Mutating a minibinder against an Imm40 family immunity protein

The target is an Imm40 family immunity protein from Bacteroidota.

Target sequence: MNDVIWSYSIDKILGSGLSLESLGIKNWALSRQKVLQVLEQFRELQVPILGGDVYRLVNGALRSNYDNWYCDELPNEFLSDFVIRSIDKAKQYIESYNIKKGDDIFFTLVPKV

Starting minibinder: MEKEFIERQLSSLSQFLKAGSYRGLVGFAEFIAKRYGIKIDPELKEKASKASSGPVPNAELKEILLEAVEKMKEKFPEFSEKLEKIKKGIEEAL

Predicted structure:
Amino acid sequence: MNDVIWSYSIDKILGSGLSLESLGIKNWALSRQKVLQVLEQFRELQVPILGGDVYRLVNGALRSNYDNWYCDELPNEFLSDFVIRSIDKAKQYIESYNIKKGDDIFFTLVPKV
Amino acid sequence: MEKEFIERQLSSLSQFLKAGSYRGLVGFAEFIAKRYGIKIDPELKEKASKASSGPVPNAELKEILLEAVEKMKEKFPEFSEKLEKIKKGIEEAL
């Protein structure tokens, strides 16, 4: 029996990333290039993004570097508006993230299902 | 106060927890507490602010989260079952 984490569709999209299973976390971490592509796919699927976290890959192991973001829902906000706002916030955070030379940085997403 | 919106916000806590997004979970929990006038111990609130911007041990994150969830249960007794499940998830993850 396969364990569905978020949904069949979301898991398929995220599953191309690095698994966080070794940390006991049921999610995936993606490079900056890949996560930006994924965010556009979630925009099309109307999947809001509640937030995410930043990891550094060190000697084959992912380690949180404690950087993160989140996007709260607003009262009376239409789903379509929340999708746009939450994905734009995620893109802004990820695009503006300062990747230090030599660091291998990956991002996780928290989809709202 | 719209019951459906409150429930959606509380459900989002579960999704942060599932994702291992513990600092986002603290930030979102603090936001909910602030929106609904839920008082959190000022010392823990200061730690929560630092958790969203830097390293904080998981034990401190756990303490902050467990207090926040207990206060939410007091404020929203109609969601006690959902909040207890979230509390159990925090205890297991952290």
């Amino acid at each position: 029996m396969n364990d569905v984490i978020w949904s069949y569709s979301i898991d398929k999209i995220l599953g191309s990333g690095l698994s966080l299973e070794s940390l006991g976390i049921k999610n995936w971490a993606l490079s900056r290039q890949k996560v930006l592509q994924v965010l556009e796919q979630f925009r099309e699927l109307q999947v809001p993004i509640l937030g995410g976290d930043v990891y550094r890959l060190v000697n084959g192991a992912l380690r949180s570097n404690y950087d993160n973001w989140y996007c709260d829902e607003l009262p009376n906000e239409f789903l379509s508006d929340f999708v746009i706002r939450s994905i734009d916030k995620a893109k802004q955070y990820i695009e503006s993230y300062n990747i230090k030379k030599g660091d291998d940085i990956f991002f996780t997403l928290v989809p709202k299902v | 106060m719209e019951k459906e919106f409150i429930e959606r916000q509380l459900s989002s806590l579960s999704q942060f927890l599932k994702a291992g997004s513990y600092r986002g979970l603290v930030g979102f929990a603090e936001f909910i507490a602030k929106r609904y006038g839920i008082k959190i111990d000022p010392e823990l609130k200061e730690k929560a602010s630092k958790a969203s911007s830097g390293p904080v041990p998981n034990a401190e994150l756990k303490e902050i989260l467990l207090e926040a969830v207990e206060k939410m249960k007091e404020k929203f007794p109609e969601f006690s079952e959902k909040l207890e499940k979230i509390k159990k998830g925090i205890e297991e993850a952290l």

All structures and outcomes here are computed predictions, and none has been tested experimentally.

The first round makes the binder mutation E2Y, and predicted affinity is essentially unchanged. Neither glutamate nor tyrosine keeps a steady hold on the target from this spot near the N-terminus. The binder's Arg35 loses a hydrogen bond to the backbone of target Glu73, at no evident cost. The starting design remains the current lead.

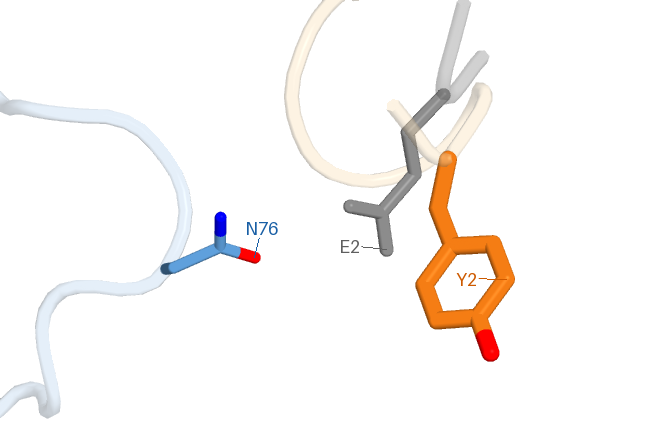
E2Y near target Asn76, with the old side chain in gray, the new one in orange and target residues in blue. Here and below, any dashes link polar atoms that lie close in one sampled model; the description keeps to bonds found in a majority of the models.

Round 2 pairs Q15Y with S49D, and together they are predicted to improve binding. In the binder's first helix, Gln15 lies against target Trp6 and Leu50 and hydrogen bonds to the backbone of Val113. Tyr15 keeps that bond and Leu50, trading Trp6 for Lys112 and Val113. Binder Phe31 also picks up target Tyr70. Position 49, in helix 3, makes no lasting contact either way, so a ring that can both pack and hydrogen bond is the likelier explanation, though it is not tested alone. Both mutations enter the current lead.

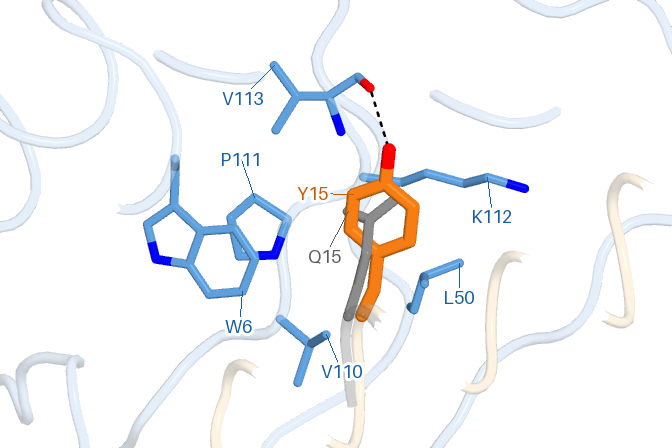
Q15Y among target Trp6, Leu50, Lys112 and Val113.

Next come Y15W and F28V, which are expected to reduce affinity. Trp15 covers the same target residues as tyrosine but misses the backbone bond to Val113. In helix 2, Phe28 spans target Tyr70 and Asp72, whereas the smaller valine reaches only Tyr70. Binder Arg8 and Ser12 also lose their hydrogen bonds to target Lys112. Either mutation could be responsible, and neither is kept.

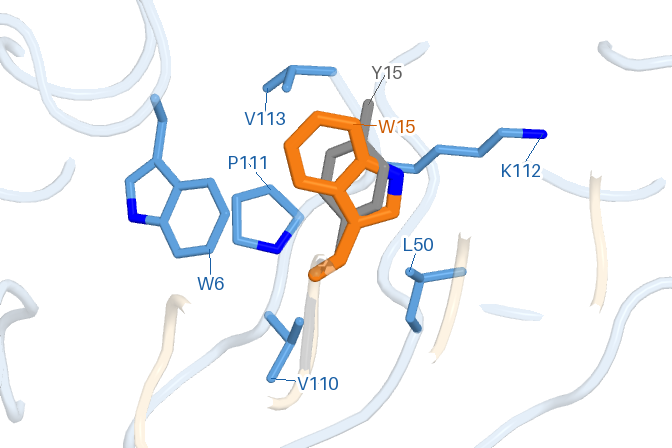
Y15W beside target Leu50, Lys112 and Val113.

With A51V in round 4, the design ranks about level with the current lead. This helix 3 position has no steady contact with the target before or after, so the extra methyl groups presumably have nothing to add. Alanine stays.

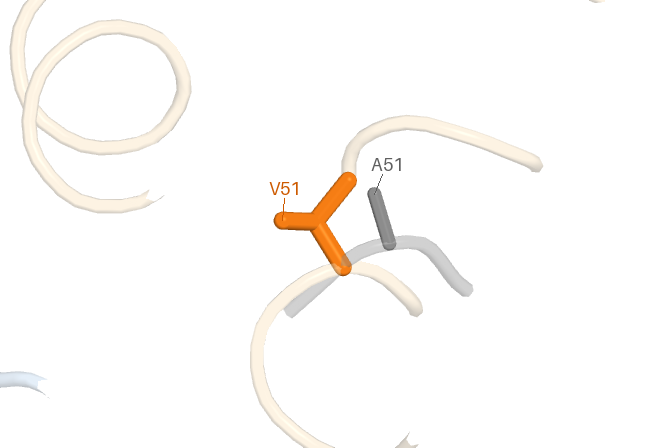
A51V, with no target residue near enough to draw.

Round 5 tries R8I, and predicted affinity decreases sharply. From helix 1, Arg8 forms a salt bridge with target Glu73 and a backbone hydrogen bond with Lys112. Isoleucine merely rests against Glu73, and the neighboring bond from binder Ser12 to Lys112 goes too. A hydrocarbon side chain seems a poor partner for these charged residues, and Arg8 is retained.

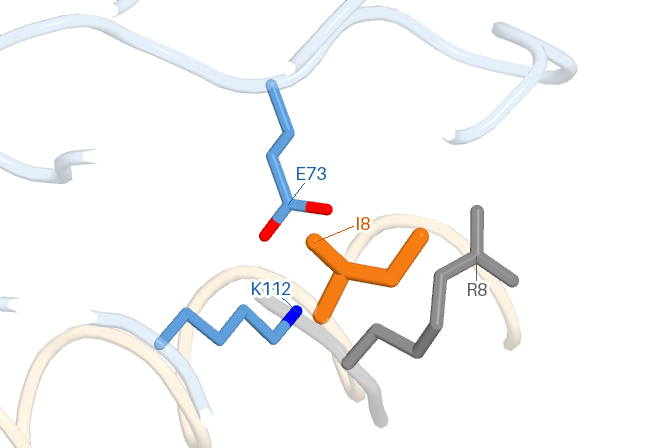
R8I with target Glu73 and Lys112.

G20A, in round 6, is expected neither to help nor to hurt. Gly20, in the loop after helix 1, only grazes target Ile25 and Tyr55, and the added methyl settles against Ile25. Meanwhile binder Arg35 exchanges a salt bridge with target Asp72 for contact with Pro75. These small changes may cancel, and the current lead stands.

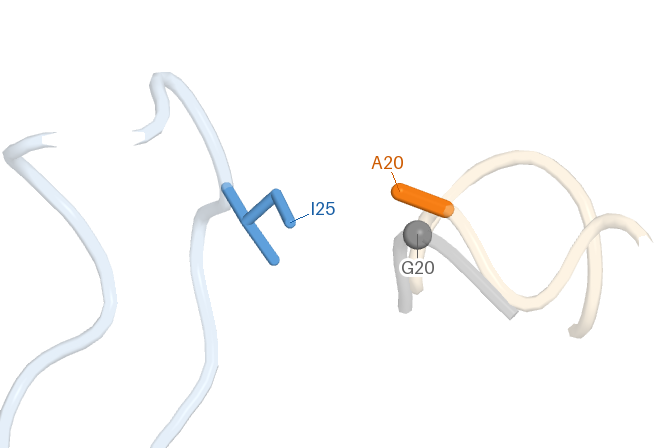
G20A next to target Ile25.

Round 7 introduces K18R, which is predicted to impair binding severely. Lys18, late in helix 1, lies along target Ile5 and Trp6 and hydrogen bonds to the Ile5 backbone. Arginine keeps only Trp6. Farther up the helix, binder Phe5 loses target Glu73 and Leu74, and Arg8 loses its salt bridge. The charge is the same, so the inference is that the broad guanidinium cannot sit where lysine's compact amine does. The mutation is dropped.

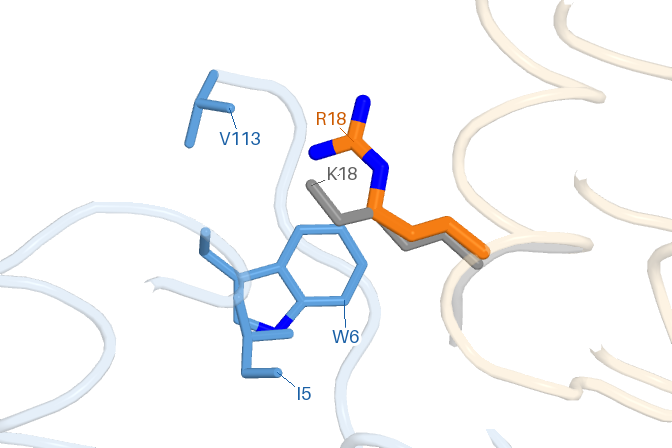
K18R alongside target Ile5, Trp6 and Val113.

In round 8, R8N leaves predicted affinity about where it was. Asparagine gives up the salt bridge but hydrogen bonds to both target Glu73 and Lys112, preserving the backbone bond as well, and binder Ser12 gains a bond to Glu73. Set beside isoleucine, this suggests that position 8 needs polar bonding more than a positive charge. The current lead keeps arginine.

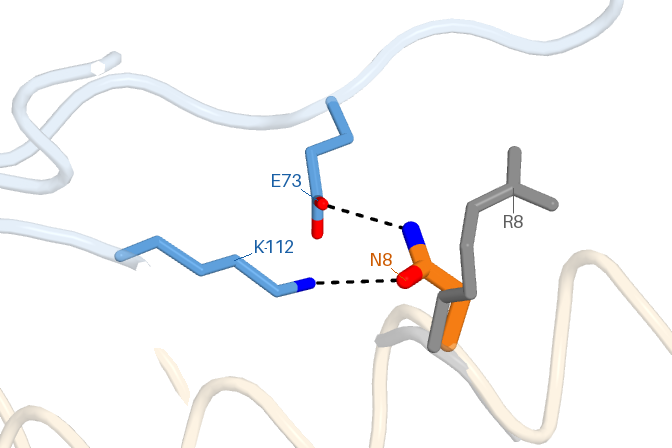
R8N with target Glu73 and Lys112.

S21E follows in round 9 and ranks far lower. Ser21, in the loop between the first two helices, hydrogen bonds to target Asp53. With glutamate the complex cannot be placed reliably, so there are no new contacts to interpret. Putting a longer, negative side chain against an aspartate is a plausible cause. Serine stays.

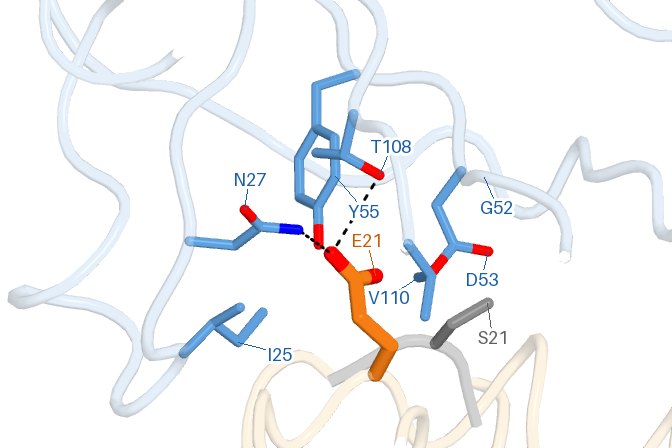
S21E with target Asp53 and nearby Ile25, Asn27 and Tyr55.

Round 10 combines F5R and G20I, and the pair is expected to hurt a great deal. The ring of Phe5, early in helix 1, lies across target Glu73, Leu74 and Pro75, while arginine finds no stable partner. Ile20 only skims target Gly24 and Ile25, hardly more engaged than glycine. The binder's bonds to target Lys112 also disappear. Losing the ring may loosen the helix, but a branched residue in the loop could contribute too. Both are discarded.

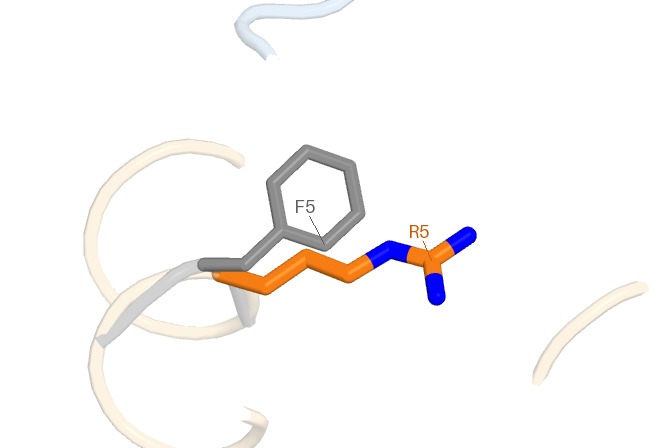
F5R, with the old binder overlaid on the new pose and no target residue near enough to draw.

Round 11 brings G27K, and predicted affinity increases. Gly27, in helix 2, offers only a glancing contact with target Tyr70. Lysine runs along Tyr70 and Asn68 and hydrogen bonds to both the side chain and the backbone of Asn68. It appears to suit this exposed strand because its methylenes can cover the ring while its amine reaches polar partners. This becomes the current lead.

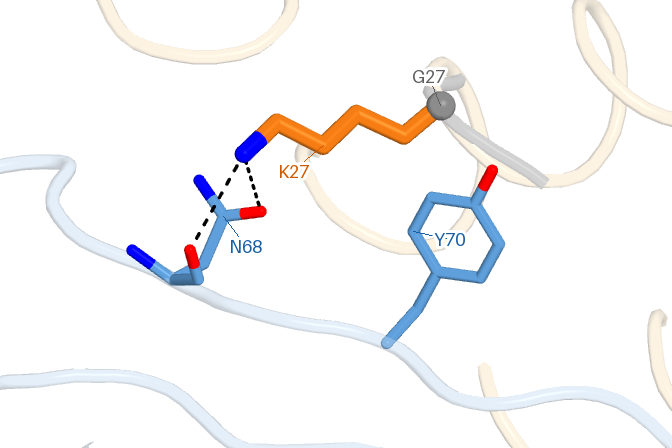
G27K with target Asn68 and Tyr70.

R23N, in round 12, makes no appreciable difference to the ranking. Arg23 in helix 2 leans on target Tyr66, and the shorter asparagine just brushes Tyr66 and Asn68. That packing apparently contributes little. The mutation is not carried forward.

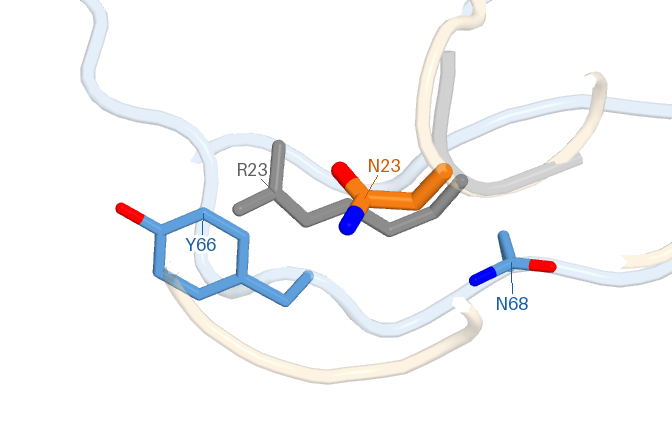
R23N near target Tyr66 and Asn68.

Round 13 tests K27M, which is expected to reduce affinity greatly. Methionine has roughly lysine's reach but no amine, and it holds neither target Asn68 nor Tyr70. The binder shifts, its Arg23 moving from target Tyr66 to Tyr70 and Asp72 and its Phe16 leaving Tyr70. Length alone evidently does not reproduce what lysine does, and Lys27 remains.

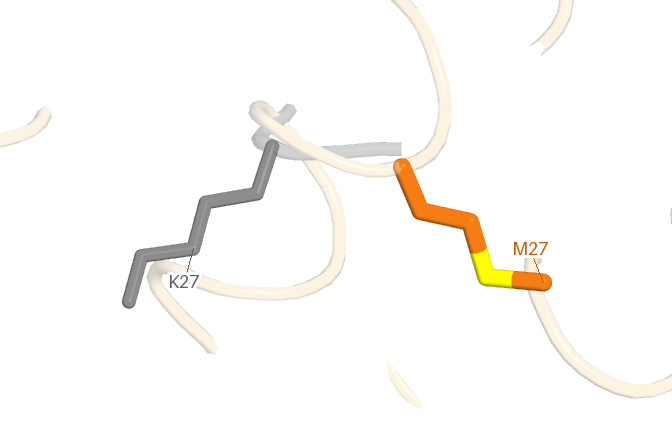
K27M, with the old binder superposed on the new pose and no target residue close enough to show.

K27Q and M72L arrive together in round 14, and the design ranks lower. Gln27 retains Tyr70 and the bond to the Asn68 side chain on the target, but loses the backbone bond and the packing against Asn68. Position 72, in helix 4, has no steady target contact with either residue. Glutamine looks like a partial substitute for lysine, although an effect of Leu72 within the binder cannot be excluded. Neither is adopted.

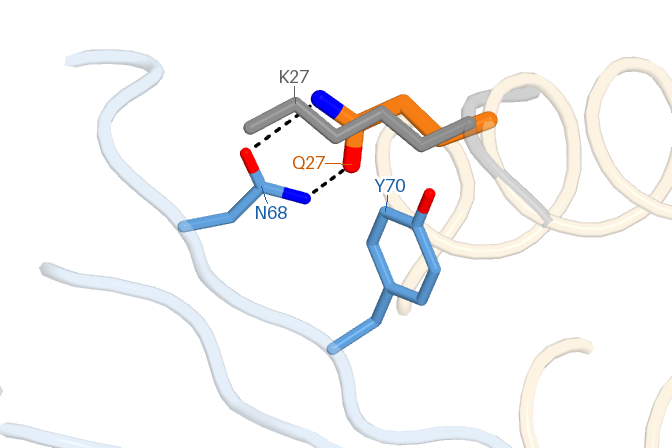
K27Q with target Asn68 and Tyr70.

Round 15 joins R8N with F16I, and predicted affinity decreases steeply. Phe16, in helix 1, covers a hydrophobic patch of target Leu50, Tyr70 and Val110, of which isoleucine only grazes Val110. The binder moves, and Asn8 now scarcely reaches target Glu73. Since R8N alone was neutral on an earlier lead, suspicion falls on the lost ring, though the mutations may act together. The current lead is unchanged.

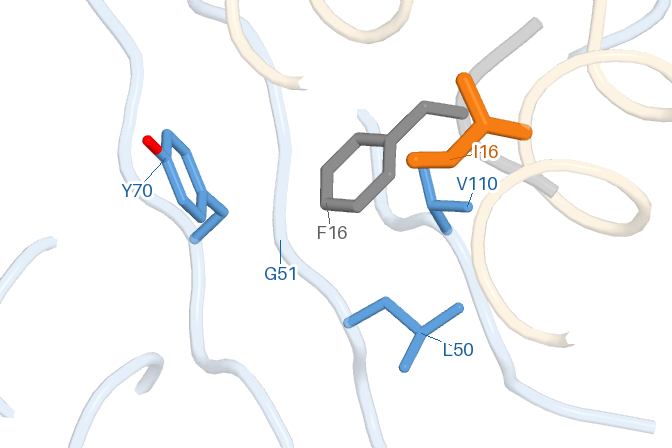
F16I facing target Leu50, Gly51, Tyr70 and Val110.

E30L, in round 16, is predicted to improve binding. Neither glutamate nor leucine at this helix 2 position makes steady contact with the target, so the contacts do not explain the result. Leucine might steady the helix, or removing a negative charge might help, but both are guesses. It joins the current lead.

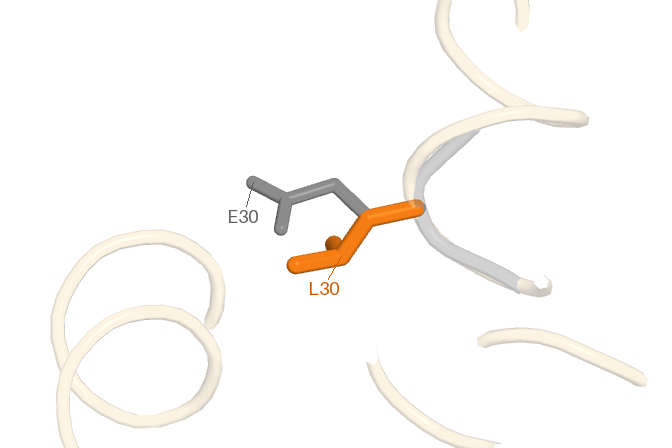
E30L, with no target residue within drawing distance.

Round 17 makes F5Q and F16Q, and the design ranks much lower. Gln5 keeps only Pro75 of the three target residues under the ring. Gln16 touches target Val110 and hydrogen bonds to the Leu50 backbone, but no longer packs against Leu50 or Tyr70. Binder Lys27, Phe31 and Arg35 lose contacts as well. The new bond seems poor compensation for the aromatic surface, though the loss cannot be divided between the sites. Both phenylalanines stay.

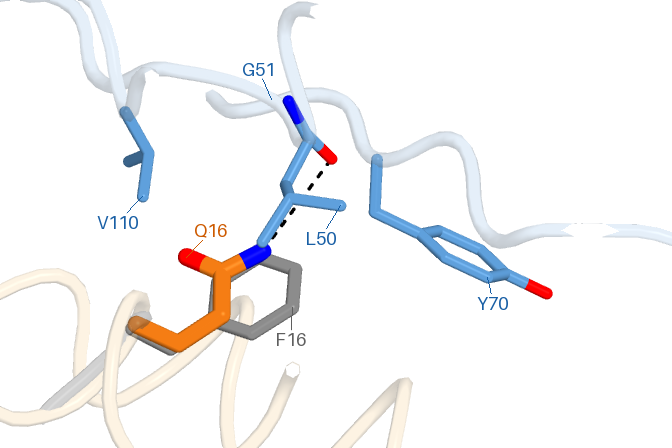
F16Q facing target Leu50, Gly51, Tyr70 and Val110.

G24H and S52L, in round 18, are predicted to impair binding badly. Gly24 in helix 2 sits lightly by target Asp53 and Asn68. Histidine fills the space against Gly52, Asn68, Trp69 and Tyr70, hydrogen bonding to Asn68 and the backbones of Gly52 and Trp69. However, binder Phe16 loses Tyr70, and Lys27 loses its packing and backbone bond with Asn68. In helix 3, Leu52 lacks the backbone hydrogen bond that Ser52 makes with target Asn68. The new contacts seem to come at the expense of established ones, and the pair is set aside.

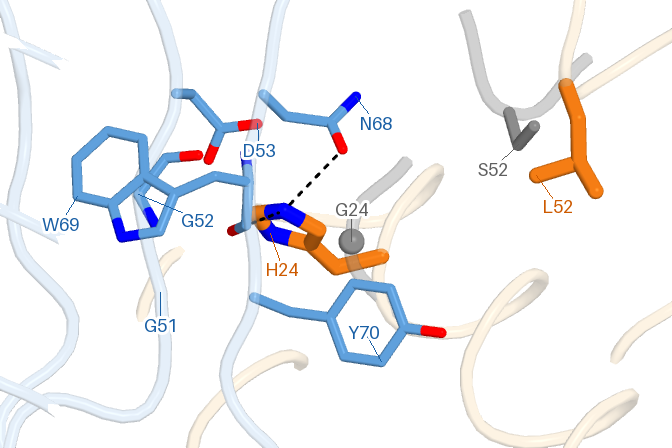
G24H and S52L with target Gly52, Asn68, Trp69 and Tyr70.

Round 19 tries G24L alone, and predicted affinity hardly moves. Leucine nestles against target Gly52, Asn68 and Tyr70, while binder Phe16 and Lys27 suffer the same losses as before. Bulk here can therefore be tolerated, and those losses alone probably do not explain the previous round, which points to histidine itself, S52L or their combination. Gly24 stays.

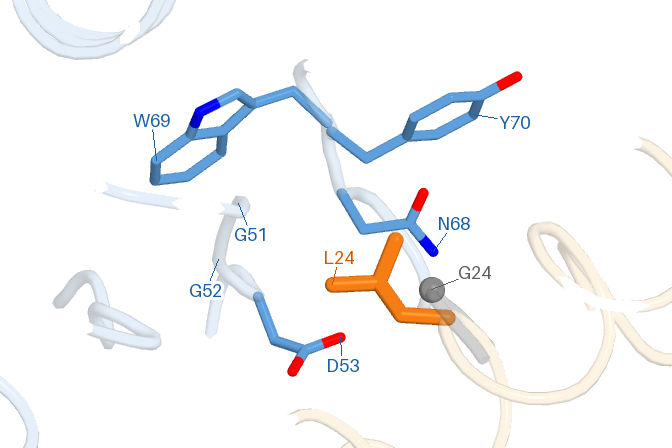
G24L with target Gly52, Asn68, Trp69 and Tyr70.

The best design overall is the lead from round 16, carrying Q15Y, S49D, G27K and E30L. It ranks far higher than the starting design, and its interface is predicted with confidence.

Final minibinder: MEKEFIERQLSSLSYFLKAGSYRGLVKFALFIAKRYGIKIDPELKEKADKASSGPVPNAELKEILLEAVEKMKEKFPEFSEKLEKIKKGIEEAL

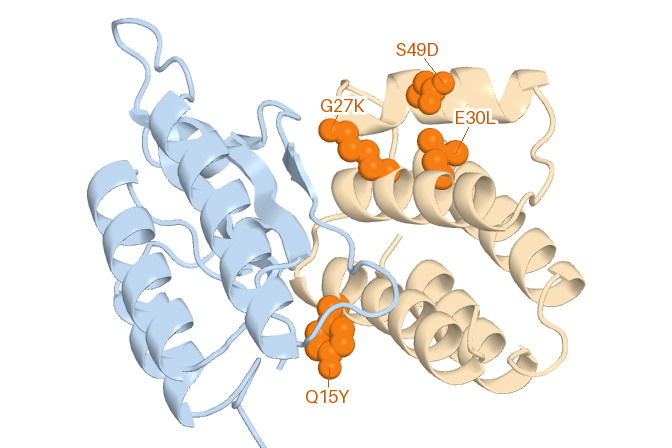
The final complex, with the target in pale blue, the binder in pale orange and side chains that differ from the start as orange spheres.

For this target, the predictions favor aromatic packing flanked by well-placed hydrogen bonds. Binder Phe16 covers target Leu50, Tyr70 and Val110, Phe5 covers Glu73 to Pro75, and Phe28 and Phe31 lie over Tyr70 and Asp72. Every design that replaces Phe5, Phe16 or Phe28 ranks lower, though always with a second mutation present. Tyrosine is the preferred residue seen at binder position 15, where it packs and still bonds to the backbone of target Val113.

Among the binder's polar positions, the predictions favor lysine at 18 for the target's Ile5 backbone, lysine at 27 for Asn68 and Tyr70, serine at 21 for Asp53, and a hydrogen-bonding residue such as arginine or asparagine at 8 for Glu73 and Lys112. Leucine at 30 is favored without a visible contact. They argue against isoleucine at 8, methionine at 27, an acid facing target Asp53 and even the conservative arginine at 18. Adding bulk at binder positions 20 or 24 brings no predicted gain, so a new contact is best judged alongside those it displaces.